Scientist: The binder, an antibody Fv, covers a patch of helices, loops and strand on a bacterial RbsD/FucU transport family protein.

The target sequence is MLKGIPSILSPELLKVLMEMGHGDEIVLGDGNFPAASHAKRLVRCDGHGVPELLEAVLALFPLDTYGDQPVSLMAVVPGDPVQPVIWETYGELIGRHLPRAPMGQLERFAFYARAKEAYAIVATSESALYANIILRKGVVT

The starting design is VH: QVQLVQSGSEVKKPGASVTVSCKASGYNLTRFSIHWVRQAPGQGLEWIGWINTYRGKTNYGQKFEDRVSMTRETSISTAYMELRSLRSDDTAVYYCLTVMNYVLNYLDYWGQGTLVTVSS VL: DIQMTQSPSTLSASVGDRVTITCRASQTIEKYLAWYQQKPGKAPNILIYKASELQNGVPARFSGGGSGTEFTLTISGLQPDDFATYYCQQYKSTKDTFGQGTKVEIK

Backbone model:
């Protein structure tokens, strides 16, 4: 463990976060997300939910302000009655760092396609449905 | 109901400091940032800065960086903005506001405004 | 800082008119633009966020458009309650900026 670094962040995850450049993306996948089959680089954070990982990541990870959507969520598919309450938590956590943060939604297959191009995908044990989130790295200022 | 209630009007002399308070009710202050905006008489809106009410980190407009301090006291749900070295062109109504972005909902709450008058 | 320029500064119109206010950013802000309405003695109220998304409770006669550096607010069928000052605001950067405002007056 290191001073100033959230203890939930593994050496592997820290390495990935450090290696990412401006404009690179990272996916935090929920427990049902096909992380292993879609990842260029797979990081396993089994036993953790997305909210606690997201909070820890955002302590270090600058969100991109040069593109149009530094944060992307997977849209609920048409006809699915799920209402992803977890998105309120994501809005709160992200808003602490970028108060009016542009957050958008991608249709399921567009989300999968975007995830395949991401620098890394983090596999989690998040049990909430539609809990996948993509973050784009900005610059440290 | 979410409400931001600001402190009363102030009259100050050039060179003095002023502190405007912003008391939040209807939500936990630490959940969302507080922004400060001012409006001089007959003029448009001017952004001053914001404070992350959870960690206390601030981001100030370049014009104000040397003269403004934003703080909060979470135990009384109150944010503060101090403006130092006042000049006559600092006469304005000062607003606090919070933005609640829940992804599917976008909510914007403003305080009632605080008139600060700077005169000799 | 990203500068926001509104035009016109003042606009005279009659009830029922269609009015358009423009806002130009000094650099691209994609769609990270809000529109506000302010009446005398009152705090501003948000009308539109993300360039074109109507805030809950805002009448459908208000619409927003544009992206990048050029944006519009349109009021279709102006009502007496719409005579006010309108501001655009960018929020792409961590340091917000406002346009100088457009006053919509009764003709």
């Amino acid at each position: 463990m290191l001073k100033g670094i959230p203890s939930i962040l593994s050496p592997e995850l820290l390495k990935v976060l450090m290696e990412m450049g401006h404009g690179d993306e990272i996916v935090l996948g929920d427990g049902n997300f096909p992380a292993a089959s879609h990842a260029k680089r797979l990081v396993r954070c089994d036993g953790h939910g997305v909210p606690e990982l997201l909070e820890a990541v955002l302590a270090l990870f600058p969100l991109d302000t040069y593109g149009d959507q530094p944060v992307s969520l997977m849209a609920v598919v048409p006809g699915d009655p799920v209402q992803p309450v977890i998105w309120e938590t994501y809005g709160e956590l992200i808003g602490r760092h970028l108060p009016r943060a542009p957050m958008g939604q991608l249709e399921r297959f567009a989300f999968y396609a975007r995830a395949k191009e991401a620098y890394a995908i983090v596999a989690t044990s998040e049990s909430a449905l539609y809990a996948n989130i993509i973050l784009r790295k900005g610059v440290v200022t | 109901q979410v409400q931001l209630v600001q402190s009363g009007s102030e009259v100050k002399k050039p060179g003095a400091s002023v502190t405007v308070s912003c008391k939040a009710s209807g939500y936990n202050l630490t959940r969302f940032s507080i922004h400060w905006v001012r409006q001089a008489p007959g003029q448009g809106l001017e952004w001053i800065g914001w404070i992350n009410t959870y960690r206390g980190k601030t981001n100030y407009g370049q014009k104000f960086e040397d003269r403004v301090s934003m703080t909060r006291e979470t135990s009384i749900s109150t944010a503060y903005m101090e403006l130092r070295s006042l000049r006559s062109d600092d006469t304005a109504v000062y607003y606090c506001l919070t933005v609640m972005n829940y992804v599917l909902n976008y909510l914007d709450y403003w305080g009632q405004g605080t008139l600060v008058t700077v005169s000799s | 800082d990203i500068q926001m320029t509104q035009s016109p500064s003042t606009l005279s119109a009659s009830v029922g008119d269609r009015v358009t206010i423009t806002c130009r950013a000094s650099q691209t802000i994609e769609k990270y633009l809000a529109w506000y309405q302010q009446k005398p003695g009152k705090a501003p109220n948000i009308l539109i966020y993300k360039a074109s998304e109507l805030q809950n409770g805002v009448p459908a006669r208000f619409s927003g458009g544009g992206s990048g550096t050029e944006f519009t607010l349109t009021i279709s069928g102006l009502q007496p309650d719409d005579f006010a000052t309108y501001y655009c605001q960018q929020y792409k950067s961590t340091k917000d900026t406002f346009g100088q405002g457009t006053k919509v007056e009764i003709k």

What holds them together?

Colleague: The heavy chain meets the target's Trp87 to Met103 stretch, the light chain reaches the loop around Tyr66, and both converge on Arg100. Numbering is sequential along each chain, and residues not marked heavy or light are the target's. All structures and outcomes here are computed, with none tested by experiment.

Scientist: What is your verdict on heavy Thr30 to Ile, Arg31 to Thr and Tyr106 to Phe, with light Tyr32 to Phe?

Colleague: A predicted hindrance, so the starting design remains the running best. These remove heavy Arg31's salt bridge to Glu92 and the hydroxyls available for bonding to Arg100 and the Asp68 backbone. No reliable pose emerges, and no single substitution can be blamed.

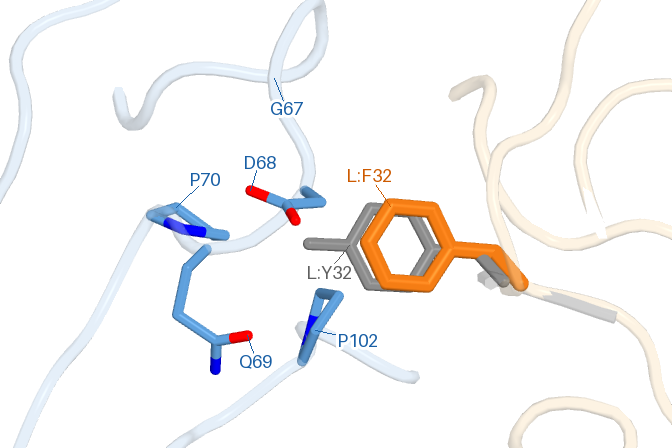
Light Tyr32 to Phe near target Asp68 and Pro102, with the old side chain gray, the new one orange and the target blue. In every panel, a dashed line is a polar contact in that particular model; the text counts only contacts that most of the models share.

Scientist: Should I expect heavy Tyr102 to Lys to boost binding?

Colleague: Yes, a boost is predicted, and it carries forward. The tyrosine rests against Glu88, whereas the lysine makes no lasting contact. A positive charge may suit that acidic neighbor, though the contacts don't establish this.

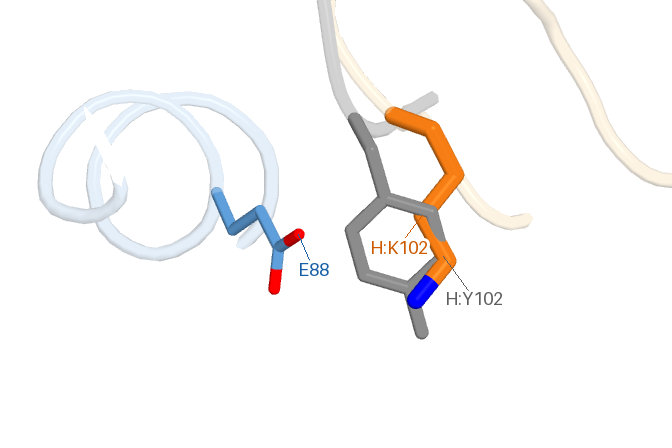
Heavy Tyr102 to Lys beside target Glu88.

Scientist: What do you anticipate from heavy Lys57 to Asp and Tyr106 to Phe, with light Lys92 to Arg and Ser93 to Asp?

Colleague: A predicted improvement, and all four stay. Heavy Phe106 gives up a hydrogen bond but lies against Arg100 and Pro102, while light Arg92 settles onto Thr65 and Tyr66, which the lysine only grazes. Neither aspartate makes steady contact. The credit belongs to the group.

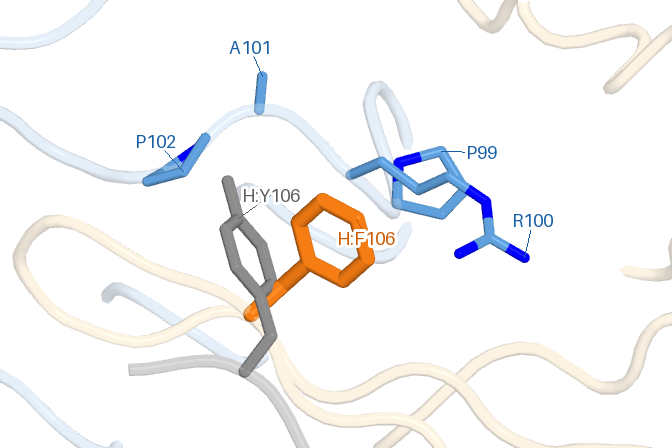
Heavy Tyr106 to Phe near target Arg100 and Pro102.

Scientist: How does heavy Arg31 to Tyr with light Tyr91 to Asp compare with the running best?

Colleague: It is predicted to bind far more weakly, so we drop it. The salt bridge to Glu92 and the ring against Arg100 both go. Either loss could matter, and the model finds no trustworthy pose.

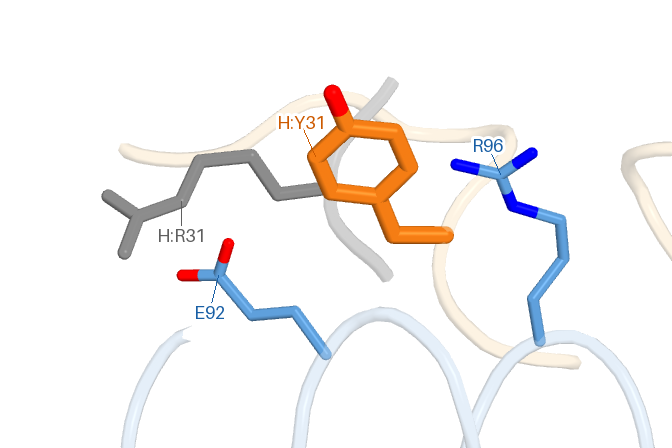
Heavy Arg31 to Tyr near target Glu92 and Arg96.

Scientist: Does heavy Asn101 to Leu make the binder less sticky?

Colleague: No, stickier by prediction, and it is kept. Asparagine hydrogen-bonds to the backbone of Leu98, Pro99 and Ala101. Leucine instead nestles among Gly91, Ile94, Arg100, Ala101 and Met103. Burying a hydrophobic side chain in this largely nonpolar hollow apparently outweighs those bonds.

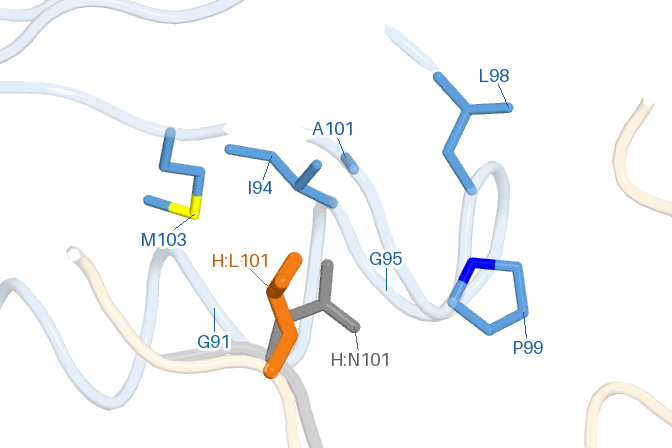
Heavy Asn101 to Leu among target Gly91, Ile94, Ala101 and Met103.

Scientist: Is the light Tyr91 to Arg variant a stronger binder?

Colleague: No, it is predicted to be far weaker, and tyrosine stays. No dependable pose forms. Replacing the ring that lies against Arg100 with another positive charge probably costs packing and adds repulsion.

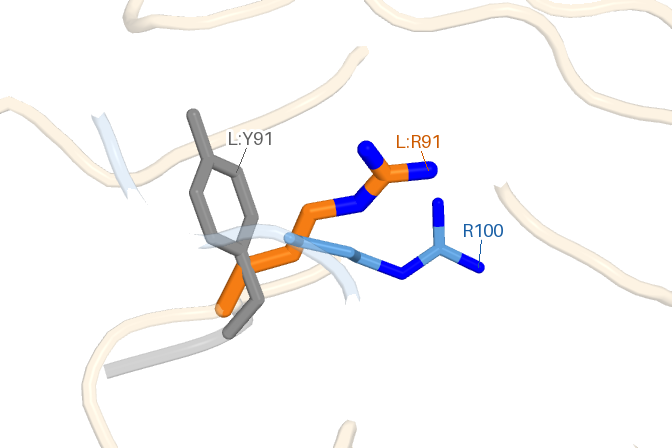
Light Tyr91 to Arg beside target Arg100, with the variant laid onto the earlier pose.

Scientist: Heavy Trp50 to Thr with light Arg92 to Asn: help, hindrance or neither?

Colleague: A large predicted hindrance, so both are discarded. Heavy Trp50 covers Pro99, and light Arg92 leans on Tyr66. Shorter side chains may reach neither, but without a credible pose their effects can't be separated.

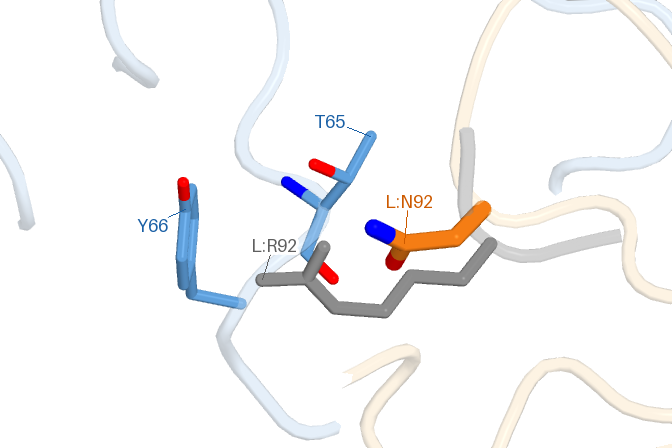
Light Arg92 to Asn near target Thr65 and Tyr66.

Scientist: Would you expect heavy Asp108 to Asn to boost binding?

Colleague: No, expect a steep decline, and we keep aspartate. It forms a salt bridge with Arg100, and the variant has no reliable pose. Asparagine is similar in size but neutral, which points to the charge as what matters.

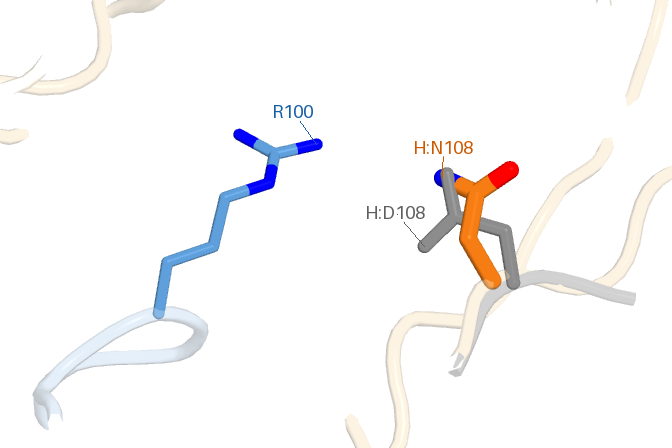
Heavy Asp108 to Asn beside target Arg100.

Scientist: What outcome do you anticipate for heavy Arg31 to Lys with light Lys95 to Ile?

Colleague: A predicted improvement, and both join the running best. Heavy Lys31 preserves the salt bridge to Glu92, while light position 95 has no stable contact before or after. The contacts don't explain the gain.

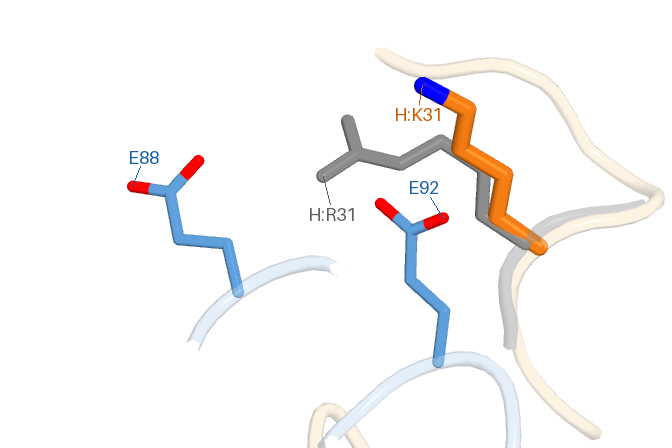
Heavy Arg31 to Lys near target Glu88 and Glu92.

Scientist: Describe binding after heavy Tyr54 to Trp and Leu97 to Arg, with light Tyr91 to Phe and Asp93 to Asn.

Colleague: Far weaker in the prediction, with no convincing pose, so none stays. The original residues meet Arg96, Arg100 and Thr65. Heavy Arg97 could bring like charge near Arg100, but this round doesn't isolate it.

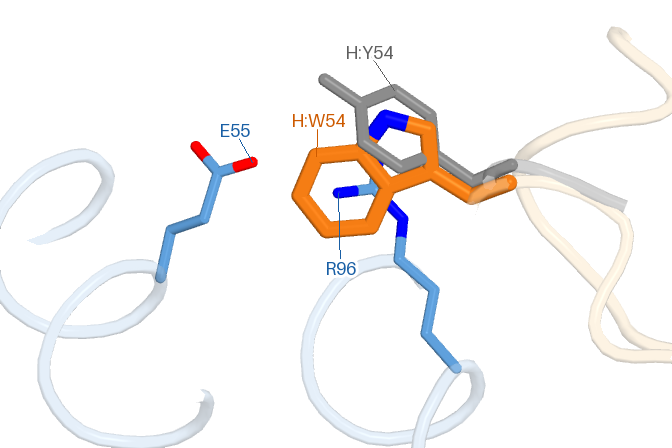
Heavy Tyr54 to Trp near target Glu55 and Arg96, with the variant laid onto the earlier pose.

Scientist: Is the binder less sticky with heavy Phe32 to His and Asp108 to Glu?

Colleague: No, it is modelled as stickier, and both carry forward. Heavy His32 only brushes Glu92, with less contact than phenylalanine. Heavy Glu108 forms a salt bridge with Arg100, which the aspartate no longer holds steadily in the running best. Longer reach may help, though the two changes come together.

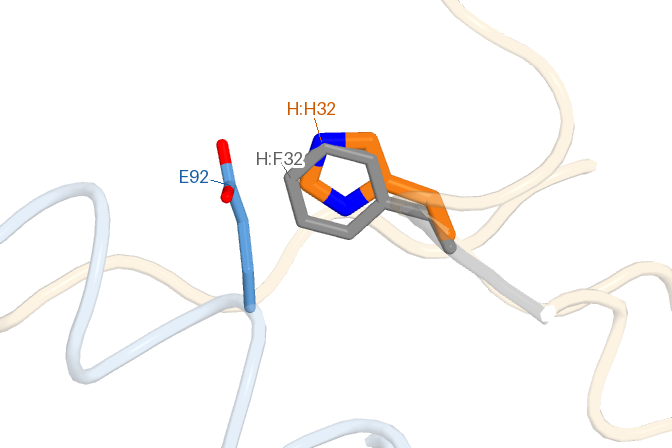
Heavy Phe32 to His beside target Glu92.

Scientist: Do heavy Leu101 to Tyr and Lys102 to Thr, with light Glu30 to Leu and Arg92 to Tyr, give a stronger binder?

Colleague: No, a far weaker one is predicted, and the running best stands. Tyrosine may overfill heavy Leu101's hollow, and light Arg92's hydrogen bond to Thr65 is sacrificed. With no settled pose, the cause stays uncertain.

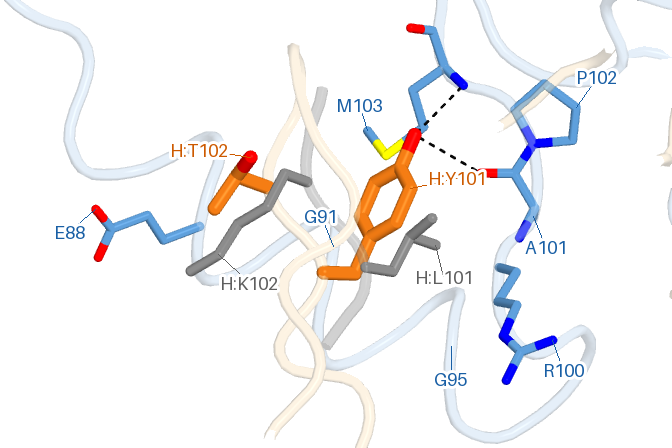
Heavy Leu101 to Tyr and Lys102 to Thr near target Glu88, Gly91 and Met103.

Scientist: What is your verdict on heavy Val103 to Asp?

Colleague: A predicted hindrance, so valine remains. It fits against Leu73, Trp87 and Gln105. Aspartate loses those contacts and sits near the like-charged Glu88, suggesting that this spot prefers a nonpolar side chain.

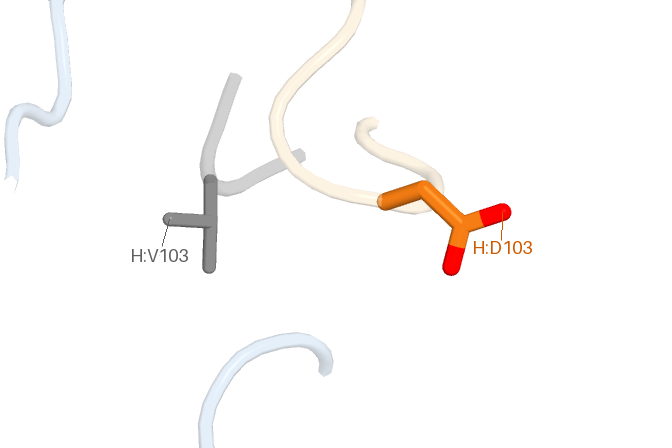
Heavy Val103 to Asp, with the old binder laid onto the new pose and no target residue close enough to draw.

Scientist: Should light Arg92 to Met boost binding?

Colleague: No, expect about the same, and arginine stays. Methionine loses the hydrogen bond to Thr65 but still lies along Thr65 and Tyr66, while light Tyr32 gains a bond to the Thr65 backbone. A long, flexible side chain may matter more here than charge.

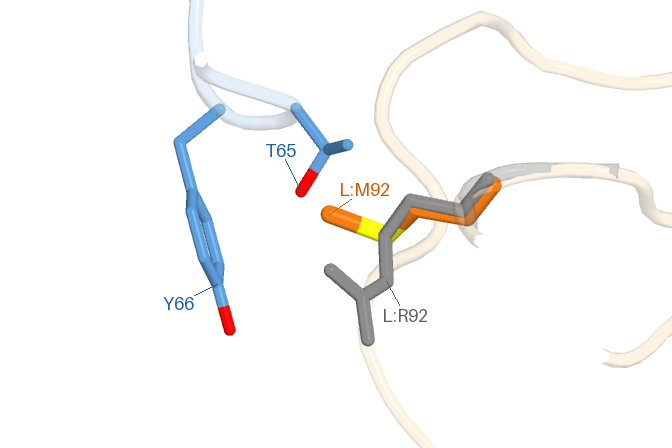
Light Arg92 to Met beside target Thr65 and Tyr66.

Scientist: What do you anticipate from heavy Leu97 to Phe, Leu101 to Val and Val103 to His, with light Tyr91 to Met?

Colleague: A large predicted decline, so all are set aside. Heavy Phe97 and light Met91 both contact Arg100, but heavy Val101 misses Ile94 and Ala101, and heavy His103 leaves Leu73 and Trp87. Lost hydrophobic packing is a plausible cause, though unproven.

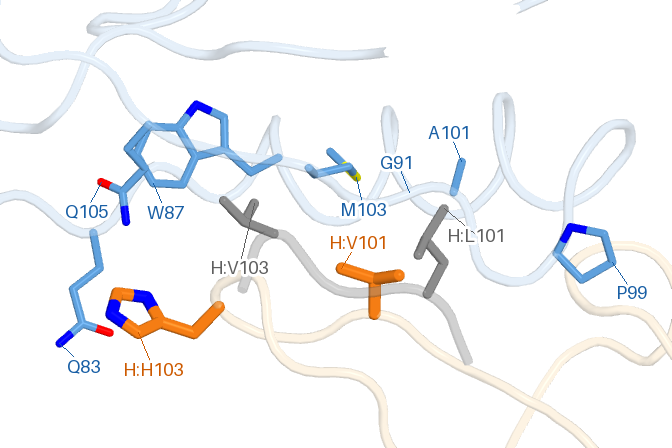
Heavy Leu101 to Val and Val103 to His near target Trp87, Gly91 and Met103.

Scientist: How does heavy Leu104 to Gly, with light Tyr32 to Arg, Thr94 to Gly and Asp96 to Glu, compare with the running best?

Colleague: It is predicted to bind more tightly, and all four are adopted. Heavy Gly104 trades contact with Gln105 for a backbone hydrogen bond to Met103. Light Arg32 keeps tyrosine's bond to the Gly67 backbone and adds one to Asp64's. Light Glu96 retains the Arg100 salt bridge and adds packing, while light Gly94 merely skims Leu98. Their individual shares are unknown.

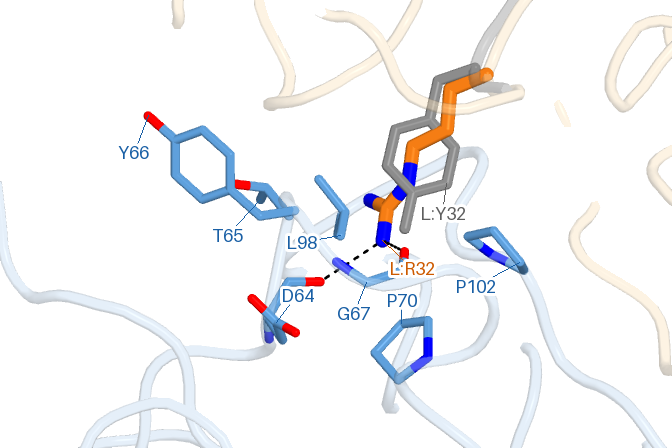
Light Tyr32 to Arg near target Asp64, Thr65, Gly67 and Pro102.

Scientist: Does heavy Leu97 to Ser make it less sticky?

Colleague: Yes, far less by prediction, with no reliable pose, so leucine stays. It has only glancing contact with Arg100, which doesn't explain the drop. Perhaps it supports the loop's shape.

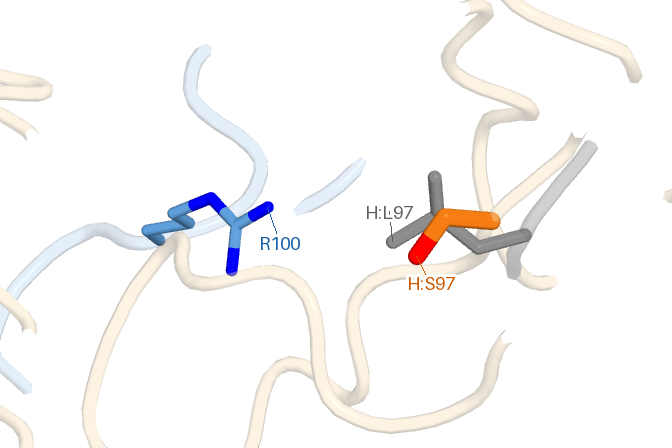
Heavy Leu97 to Ser near target Arg100, with the variant laid onto the earlier pose.

Scientist: Which design is best overall?

Colleague: The one from the round that introduces heavy Gly104. It is predicted to bind far better than the start, with a confidently modelled interface.

Its sequence is VH: QVQLVQSGSEVKKPGASVTVSCKASGYNLTKHSIHWVRQAPGQGLEWIGWINTYRGDTNYGQKFEDRVSMTRETSISTAYMELRSLRSDDTAVYYCLTVMLKVGNFLEYWGQGTLVTVSS VL: DIQMTQSPSTLSASVGDRVTITCRASQTIEKRLAWYQQKPGKAPNILIYKASELQNGVPARFSGGGSGTEFTLTISGLQPDDFATYYCQQYRDGIETFGQGTKVEIK

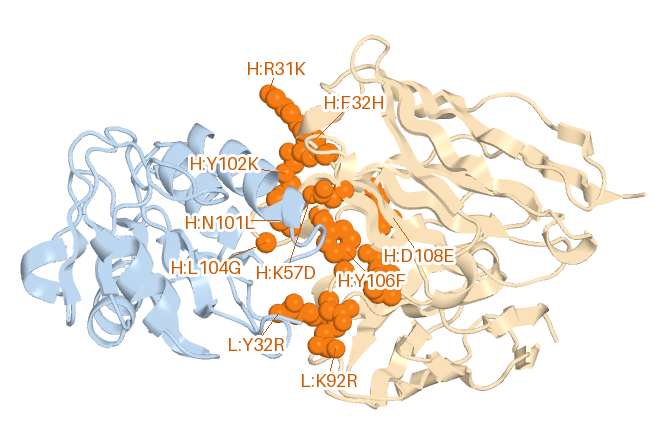
The final complex, with the target pale blue, the binder pale orange and side chains that differ from the start as orange spheres.

Scientist: What does this target want from a binder?

Colleague: The predictions favor surrounding Arg100 with acids at heavy 108 and light 96 and rings at heavy 106 and light 91. They favor hydrophobic side chains of the right size, with heavy Leu101 beside Ile94 and Met103, and heavy Val103 against Leu73 and Trp87.

The best model also pairs heavy Lys31 and Lys102 with Glu92 and Glu88, and lays heavy Trp50 over Pro99. Along the Asp64 to Gly67 loop, it uses a hydrogen-bond donor at light 32 and a long side chain at light 92.

The predictions argue against positive charge at light 91, neutralizing heavy 108, an acid at heavy 103, and replacing heavy Leu97, however slight its contact looks.